Scientist: The target is an archaeal ester cyclase, with this sequence: MIDSVERKIFSLIDENKAIGRKMMEAVNKQDLDALDDLLVPEYMNKQLKLQSREDLKEILRRQYKGMPDVHRTLEDIIADENSVWIKVTITGTHTGEYRGIAPTGKKYVMEAVPHYRIVDGKIVEGWSVWNPLDLFKQLGVIEYNGFPDEIIQPI

The starting binder is: SSRKPAFKIYGDFLTIDKIFEILDDIEEEYDNDDVIVYLVTKDGYIVFDNIDELREYLRRLRQ

In silico complex, binder last:
Amino acid sequence: MIDSVERKIFSLIDENKAIGRKMMEAVNKQDLDALDDLLVPEYMNKQLKLQSREDLKEILRRQYKGMPDVHRTLEDIIADENSVWIKVTITGTHTGEYRGIAPTGKKYVMEAVPHYRIVDGKIVEGWSVWNPLDLFKQLGVIEYNGFPDEIIQPI
Amino acid sequence: SSRKPAFKIYGDFLTIDKIFEILDDIEEEYDNDDVIVYLVTKDGYIVFDNIDELREYLRRLRQ
């Protein structure tokens, strides 16, 4: 009984890691049709206010338009029976309009940790740890040093 | 204290909606009254003593 439950859990962990790798692979190839095999149609992301798999595809299309060379390098992956966490380094160049930011021409390097909840071999919900202010600083649209006396002057 | 973190926001690259999003992101890390914010454009800059002052300015621009 216990050994059978443990074997099922280990099998789910391996499957969930594979789903996480396939997700990063599809996104890097910009193969949005592959998401139909990975995500349920009613995929949810409350952080990004997404209510469907098609909403996620639209967010990714906007990213590819503004950042056509965006790439996610998989650094680490951890899963349990219900979920996967993926540590990624995201790189690219901001050459097009992206979600209210005019093209800056800047290269960026940032870290993110997407999390996917998985039911019956499909991603049903997503969330991610990342620092938007770090991205905006690298794009040159904000500047902060934490000490106002040195940064009052405009360029 | 006389020393607060300051953020320069370079508005010429940004829509007004994106500036509101950036201010929300700043407020995730800093309380409203603990930061000075500069709106910088090619024409100069405006200094705001806190986040809500810049929000108020942006709302007036939307009219």

Colleague: All structures and binding outcomes here are computed predictions, not measurements.

Scientist: Does I to V at position 22 make the binder weaker?

Colleague: Yes, it is predicted to be weaker, so the baseline stays. In the binder's first helix, I22 rests against the target's F136 and I142. Valine, a carbon shorter, keeps F136 but loses I142, probably leaving this hydrophobic patch less well filled.

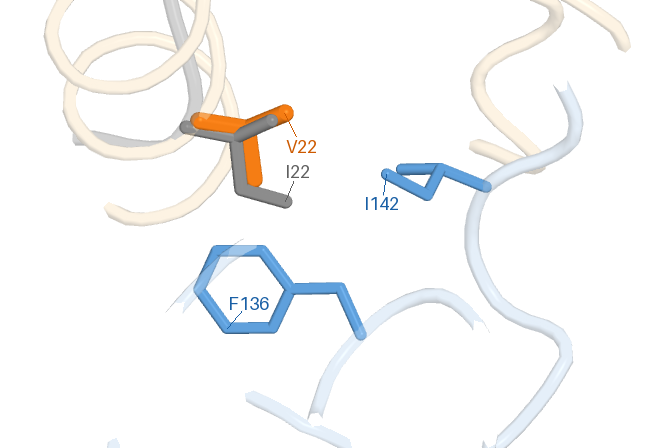
I to V at position 22 beside target F136 and I142, with the old side chain gray, the new one orange and target residues blue. Dashes in these pictures mark polar contacts in a single prediction; the text counts only contacts that most of the models share.

Scientist: Where does P to L at position 5 fall: stronger, weaker or no change?

Colleague: Stronger, by prediction, and this variant becomes the baseline. The proline in the binder's first strand only grazes target P148, whereas leucine settles against G146. Glycine has no side chain, so it may offer a longer nonpolar group room to lie close. Replacing proline may also suit the strand's backbone.

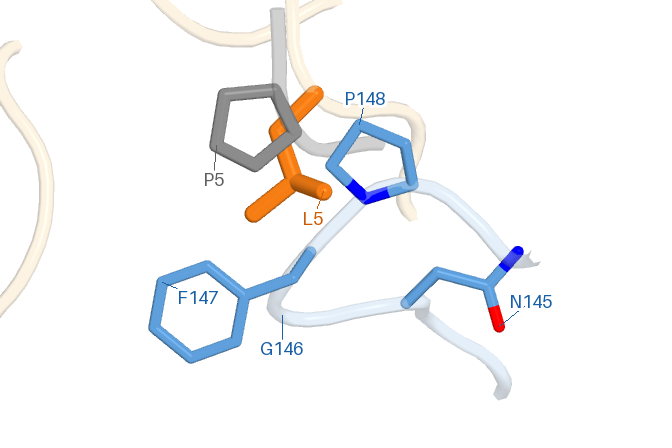
P to L at position 5, with target residues N145 through P148.

Scientist: What is the expected effect of F to T at position 13?

Colleague: Much weaker predicted binding. F13, in a binder loop, forms a backbone hydrogen bond with target A102 and contacts A102, T104 and V141. Threonine holds none of these steadily. The binder's L14 also loses I101, and its T15 loses G100, backbone bond included, although its R3 picks up D149. The ring seems to anchor the whole loop.

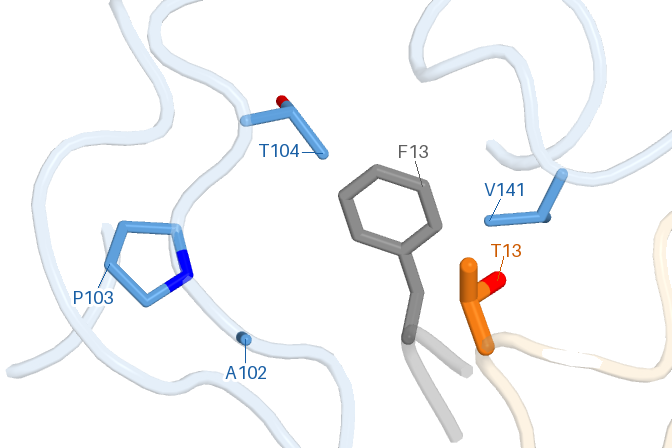
F to T at position 13, with target A102, P103, T104 and V141.

Scientist: Is the binder weaker with I to L at position 22?

Colleague: Yes, far weaker in the prediction. Like valine, leucine keeps target F136 and loses I142. It is the same size as isoleucine but branches farther from the backbone, so shape appears to matter here. The contacts don't explain why it fares worse than valine.

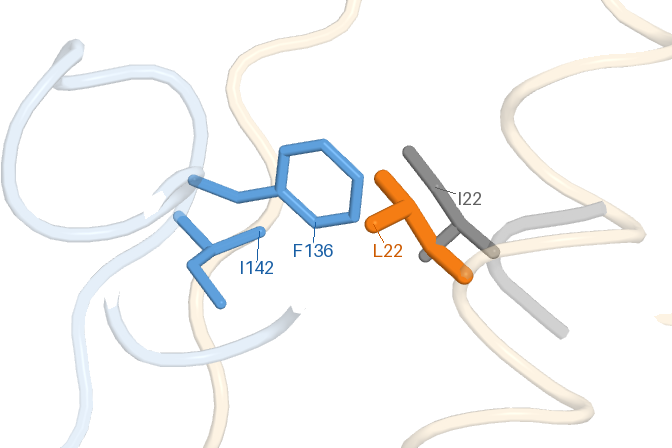
I to L at position 22, with target F136 and I142.

Scientist: Stronger, weaker or unchanged for L to D at position 14?

Colleague: Predicted to be much weaker. The binder's loop residue L14 lies against target I101 and V141, and with aspartate the model finds no reliable way to place the binder. A short, charged side chain is probably costly to bury against those hydrocarbon groups.

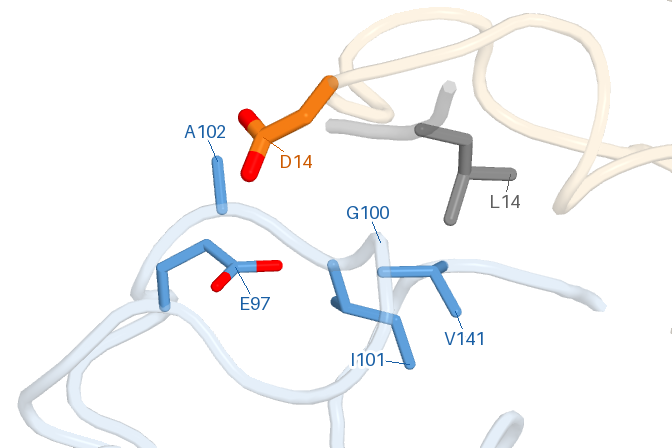
L to D at position 14, overlaid on the baseline's pose, with target residues including I101 and V141.

Scientist: What should I expect from E to F at position 21?

Colleague: A large drop in predicted binding. In the baseline's first helix, E21 forms a salt bridge with target R99, while phenylalanine finds no stable partner. The binder's K18 also loses its packing and backbone hydrogen bond with R99, and gains contact with F136. That wider disturbance may matter as much as the missing charge.

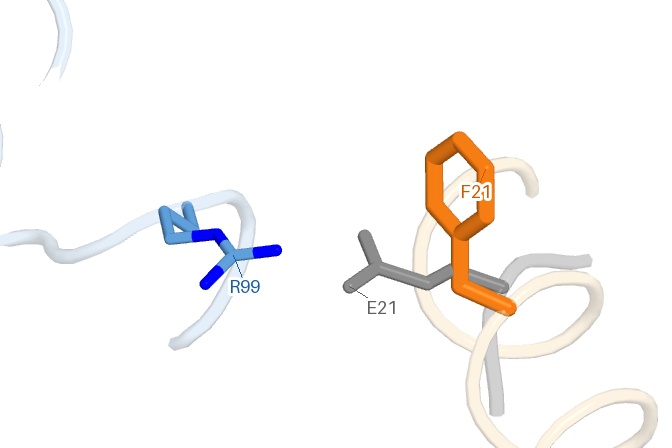
E to F at position 21, with target R99.

Scientist: Does K to A at position 8 weaken binding?

Colleague: Yes, by a wide predicted margin. K8, in the binder's first strand, has a backbone hydrogen bond with target E143 and also lies against that residue. Alanine keeps the bond but loses the packing, and the salt bridge from binder E21 to R99 disappears. A methyl group is probably too small to support this strand pairing.

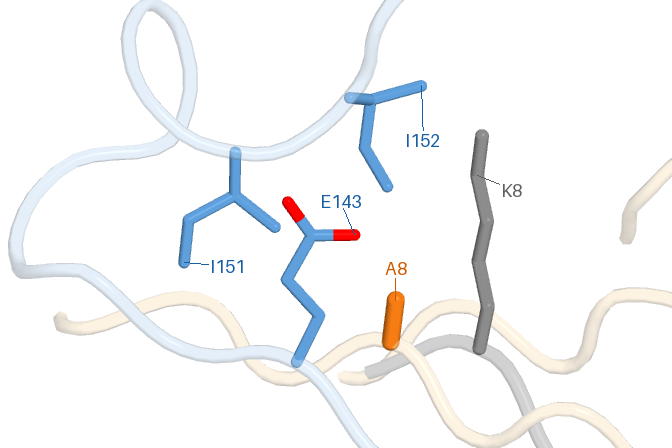
K to A at position 8, with target E143, I151 and I152.

Scientist: How would you class D to Y at position 25: stronger, weaker or the same?

Colleague: Stronger in the model, so it joins L5 in the baseline. From the binder's first helix, D25 touches P132 and L133 on a target helix. Tyrosine keeps both and reaches F136, and an aromatic ring plausibly suits that nonpolar surface better than a carboxylate. The salt bridge from binder E21 to R99 is lost here too, so it appears dispensable.

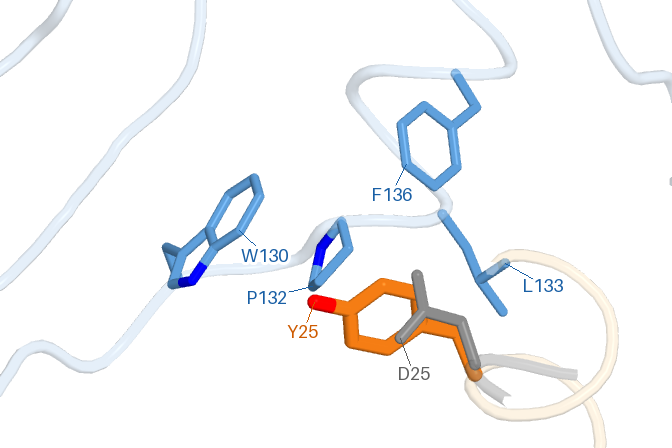
D to Y at position 25, with target W130, P132, L133 and F136.

Scientist: What does F to V at position 7 do to binding?

Colleague: It is expected to make little difference, and F7 stays. Both side chains sit against target Y144 from the binder's first strand. With valine, binder L5 also reaches Y144 and binder A6 forms a backbone hydrogen bond with N145, which may offset the smaller side chain.

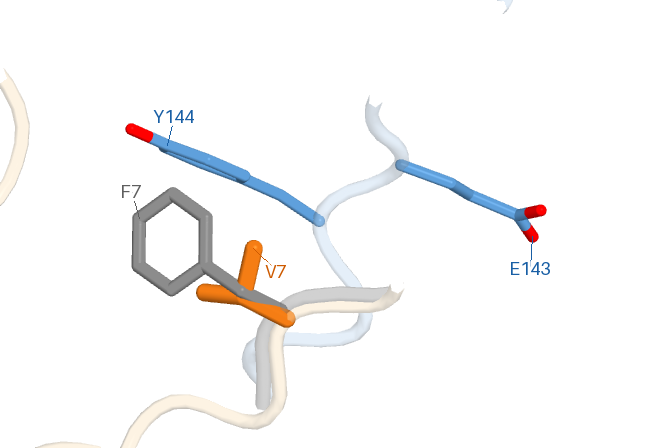
F to V at position 7, with target E143 and Y144.

Scientist: Would Y to K at position 10 give a weaker binder?

Colleague: Yes, the prediction is weaker. Y10, in the same strand, pairs its backbone with target V141, contacts V141, I142 and E143, and hydrogen bonds to E143. Lysine keeps the backbone bond and makes a salt bridge with E143, but loses I142. The charge pair apparently cannot replace the ring's broad packing.

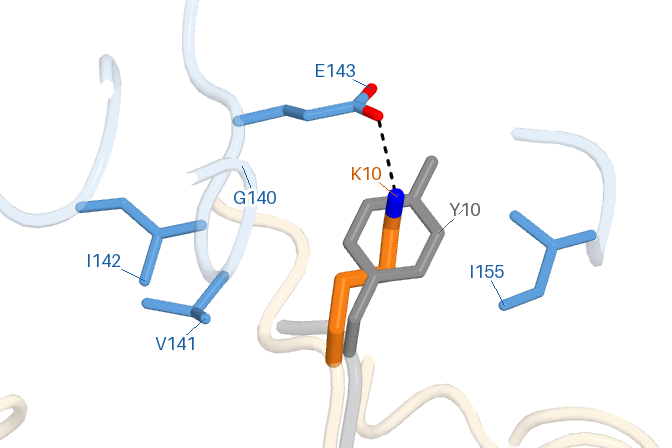
Y to K at position 10, with target residues including V141, I142 and E143.

Scientist: Is L to F at position 14 stronger, weaker or no different?

Colleague: Far weaker, as modelled. Phenylalanine still touches target I101 and V141, but binder T15 no longer packs against G100 and binder I22 loses I142. Contacts from binder R3 to D149 and E21 to R99 don't compensate. The bulkier ring may push its neighbours away. Together with aspartate, this suggests the site needs both nonpolar character and leucine's size.

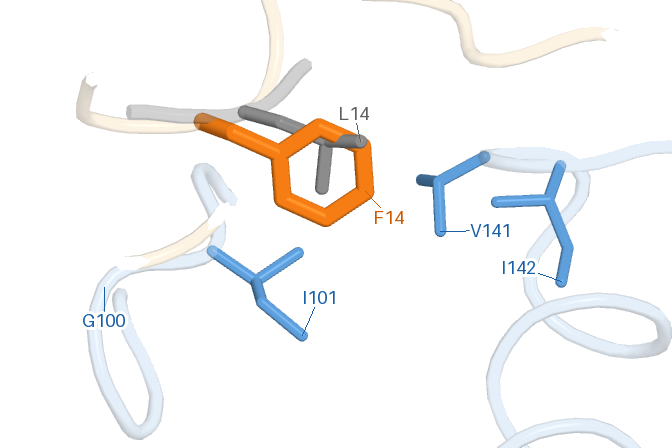
L to F at position 14, with target G100, I101, V141 and I142.

Scientist: What effect is expected from K to E at position 4?

Colleague: Essentially none on predicted binding, and the change is not kept. In the binder's opening loop, lysine only brushes target F147 and P148, and glutamate only brushes N145. Binder K8 also stops packing against E143, with no evident cost in this variant. Position 4 is probably too peripheral for its charge to matter.

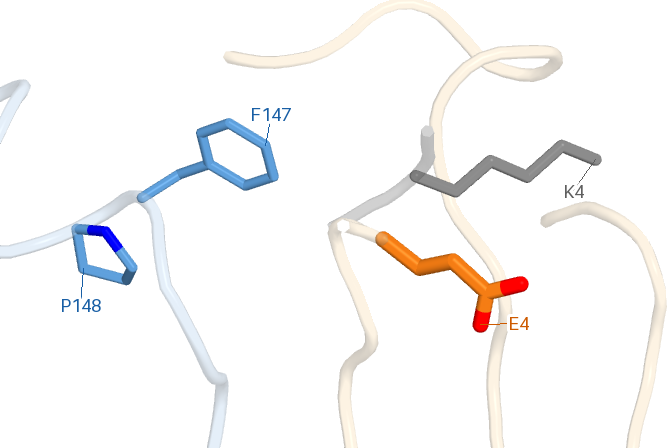
K to E at position 4, with target F147 and P148.

Scientist: Does binding weaken with F to H at position 7?

Colleague: Yes, it is predicted to weaken sharply. Histidine still lies against target Y144, so the contacts don't account for the drop. Since valine is tolerated, histidine's polarity is a likelier cause than its smaller size.

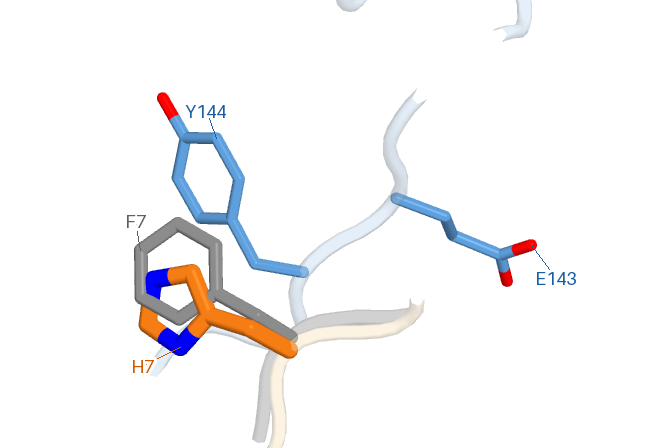
F to H at position 7, with target E143 and Y144.

Scientist: Stronger, weaker or no change for R to L at position 3?

Colleague: No real change is predicted, so R3 remains. In the binder's opening loop, arginine rests on target F147, while leucine rests on I151 instead. Trading one nonpolar partner for another seems to be an even exchange.

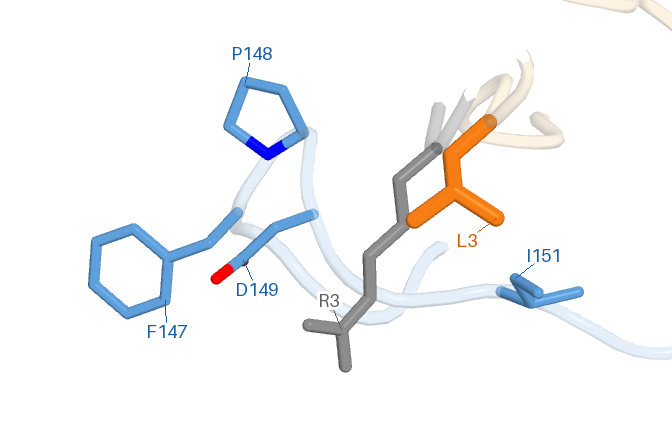
R to L at position 3, with target F147, P148, D149 and I151.

Scientist: What is the outlook for F to M at position 7?

Colleague: About the same predicted binding, and the baseline keeps F7. Methionine preserves the contact with target Y144, and binder E29 gains one with L133. Alongside valine and histidine, this suggests the position needs a nonpolar side chain, though not necessarily a ring.

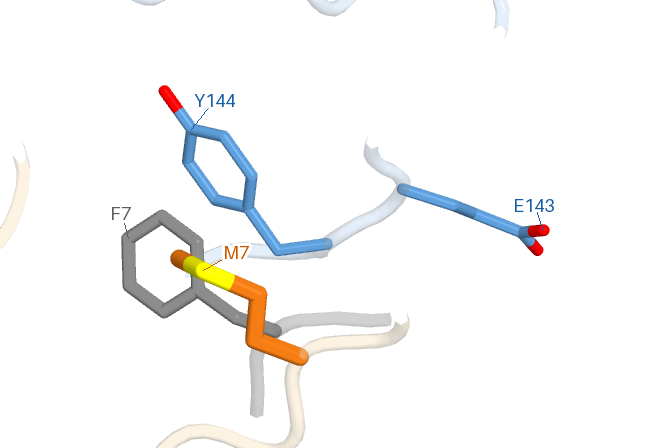
F to M at position 7, with target E143 and Y144.

Scientist: Is the variant with Y to G at position 10 a weaker binder?

Colleague: Yes, it is predicted to be far weaker, with no dependable bound arrangement. Glycine removes the side chain that covers target V141, I142 and E143, and its flexibility may loosen the strand pairing too. Lysine retains part of that coverage, which could explain its smaller penalty.

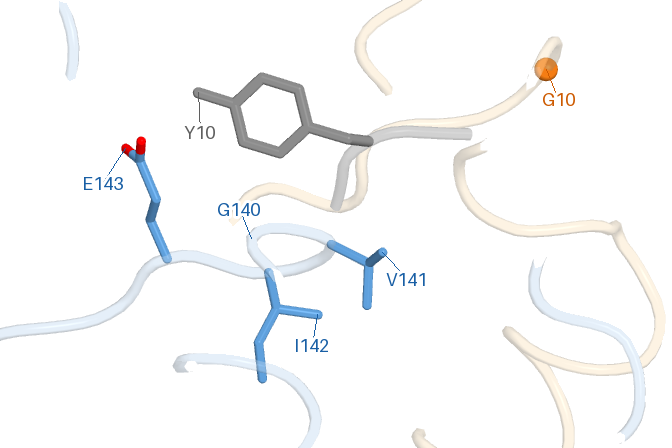
Y to G at position 10, overlaid on the baseline's pose, with target G140 through E143.

Scientist: Which way does K to I at position 8 go: stronger, weaker or level?

Colleague: Level in the prediction, so K8 stays. Isoleucine keeps both the backbone hydrogen bond and the packing with target E143. Given alanine's result, side-chain bulk seems more useful here than positive charge, although that packing also lapses harmlessly in the position 4 variant.

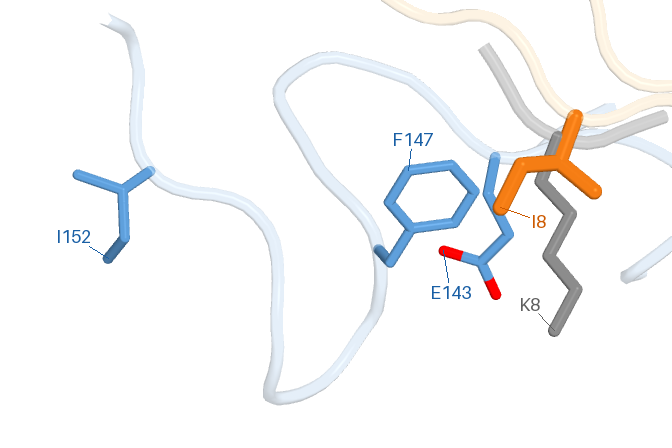
K to I at position 8, with target E143, F147 and I152.

Scientist: Which design is best overall?

Colleague: The one carrying P to L at position 5 and D to Y at position 25. It is predicted to bind far better than the start, with a confidently modelled interface. Its sequence is: SSRKLAFKIYGDFLTIDKIFEILDYIEEEYDNDDVIVYLVTKDGYIVFDNIDELREYLRRLRQ

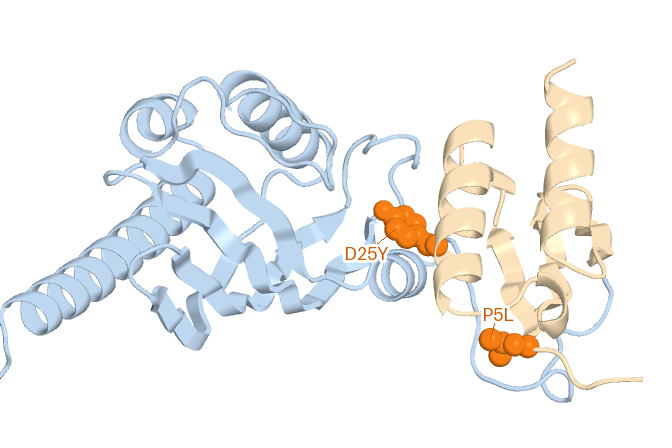
The final complex, with the target pale blue, the binder pale orange and the side chains that differ from the start as orange spheres.

Scientist: So what does this target want from a binder?

Colleague: The predictions favor backbone pairing supported by well-fitted, largely nonpolar side chains. The binder's first strand bonds to target E143 and V141 through positions 8 and 10, preferring more bulk than alanine at 8 and tyrosine at 10. A nonpolar residue at 7 meets Y144, and leucine at 5 meets G146.

In the binder's loop, the predictions favor F13 and L14 against the target's I101, A102 and V141, with backbone bonds from positions 13 and 15 to A102 and G100. In its helix, they favor K18 and E21 near R99, isoleucine at 22 spanning F136 and I142, and tyrosine at 25 covering P132, L133 and F136.

They disfavor shrinking positions 8, 10 or 13, histidine at 7, charge or extra bulk at 14, phenylalanine at 21, and even conservative swaps at 22. Positions 3 and 4 tolerate the changes tried, and a salt bridge appears to be a poor trade for close packing.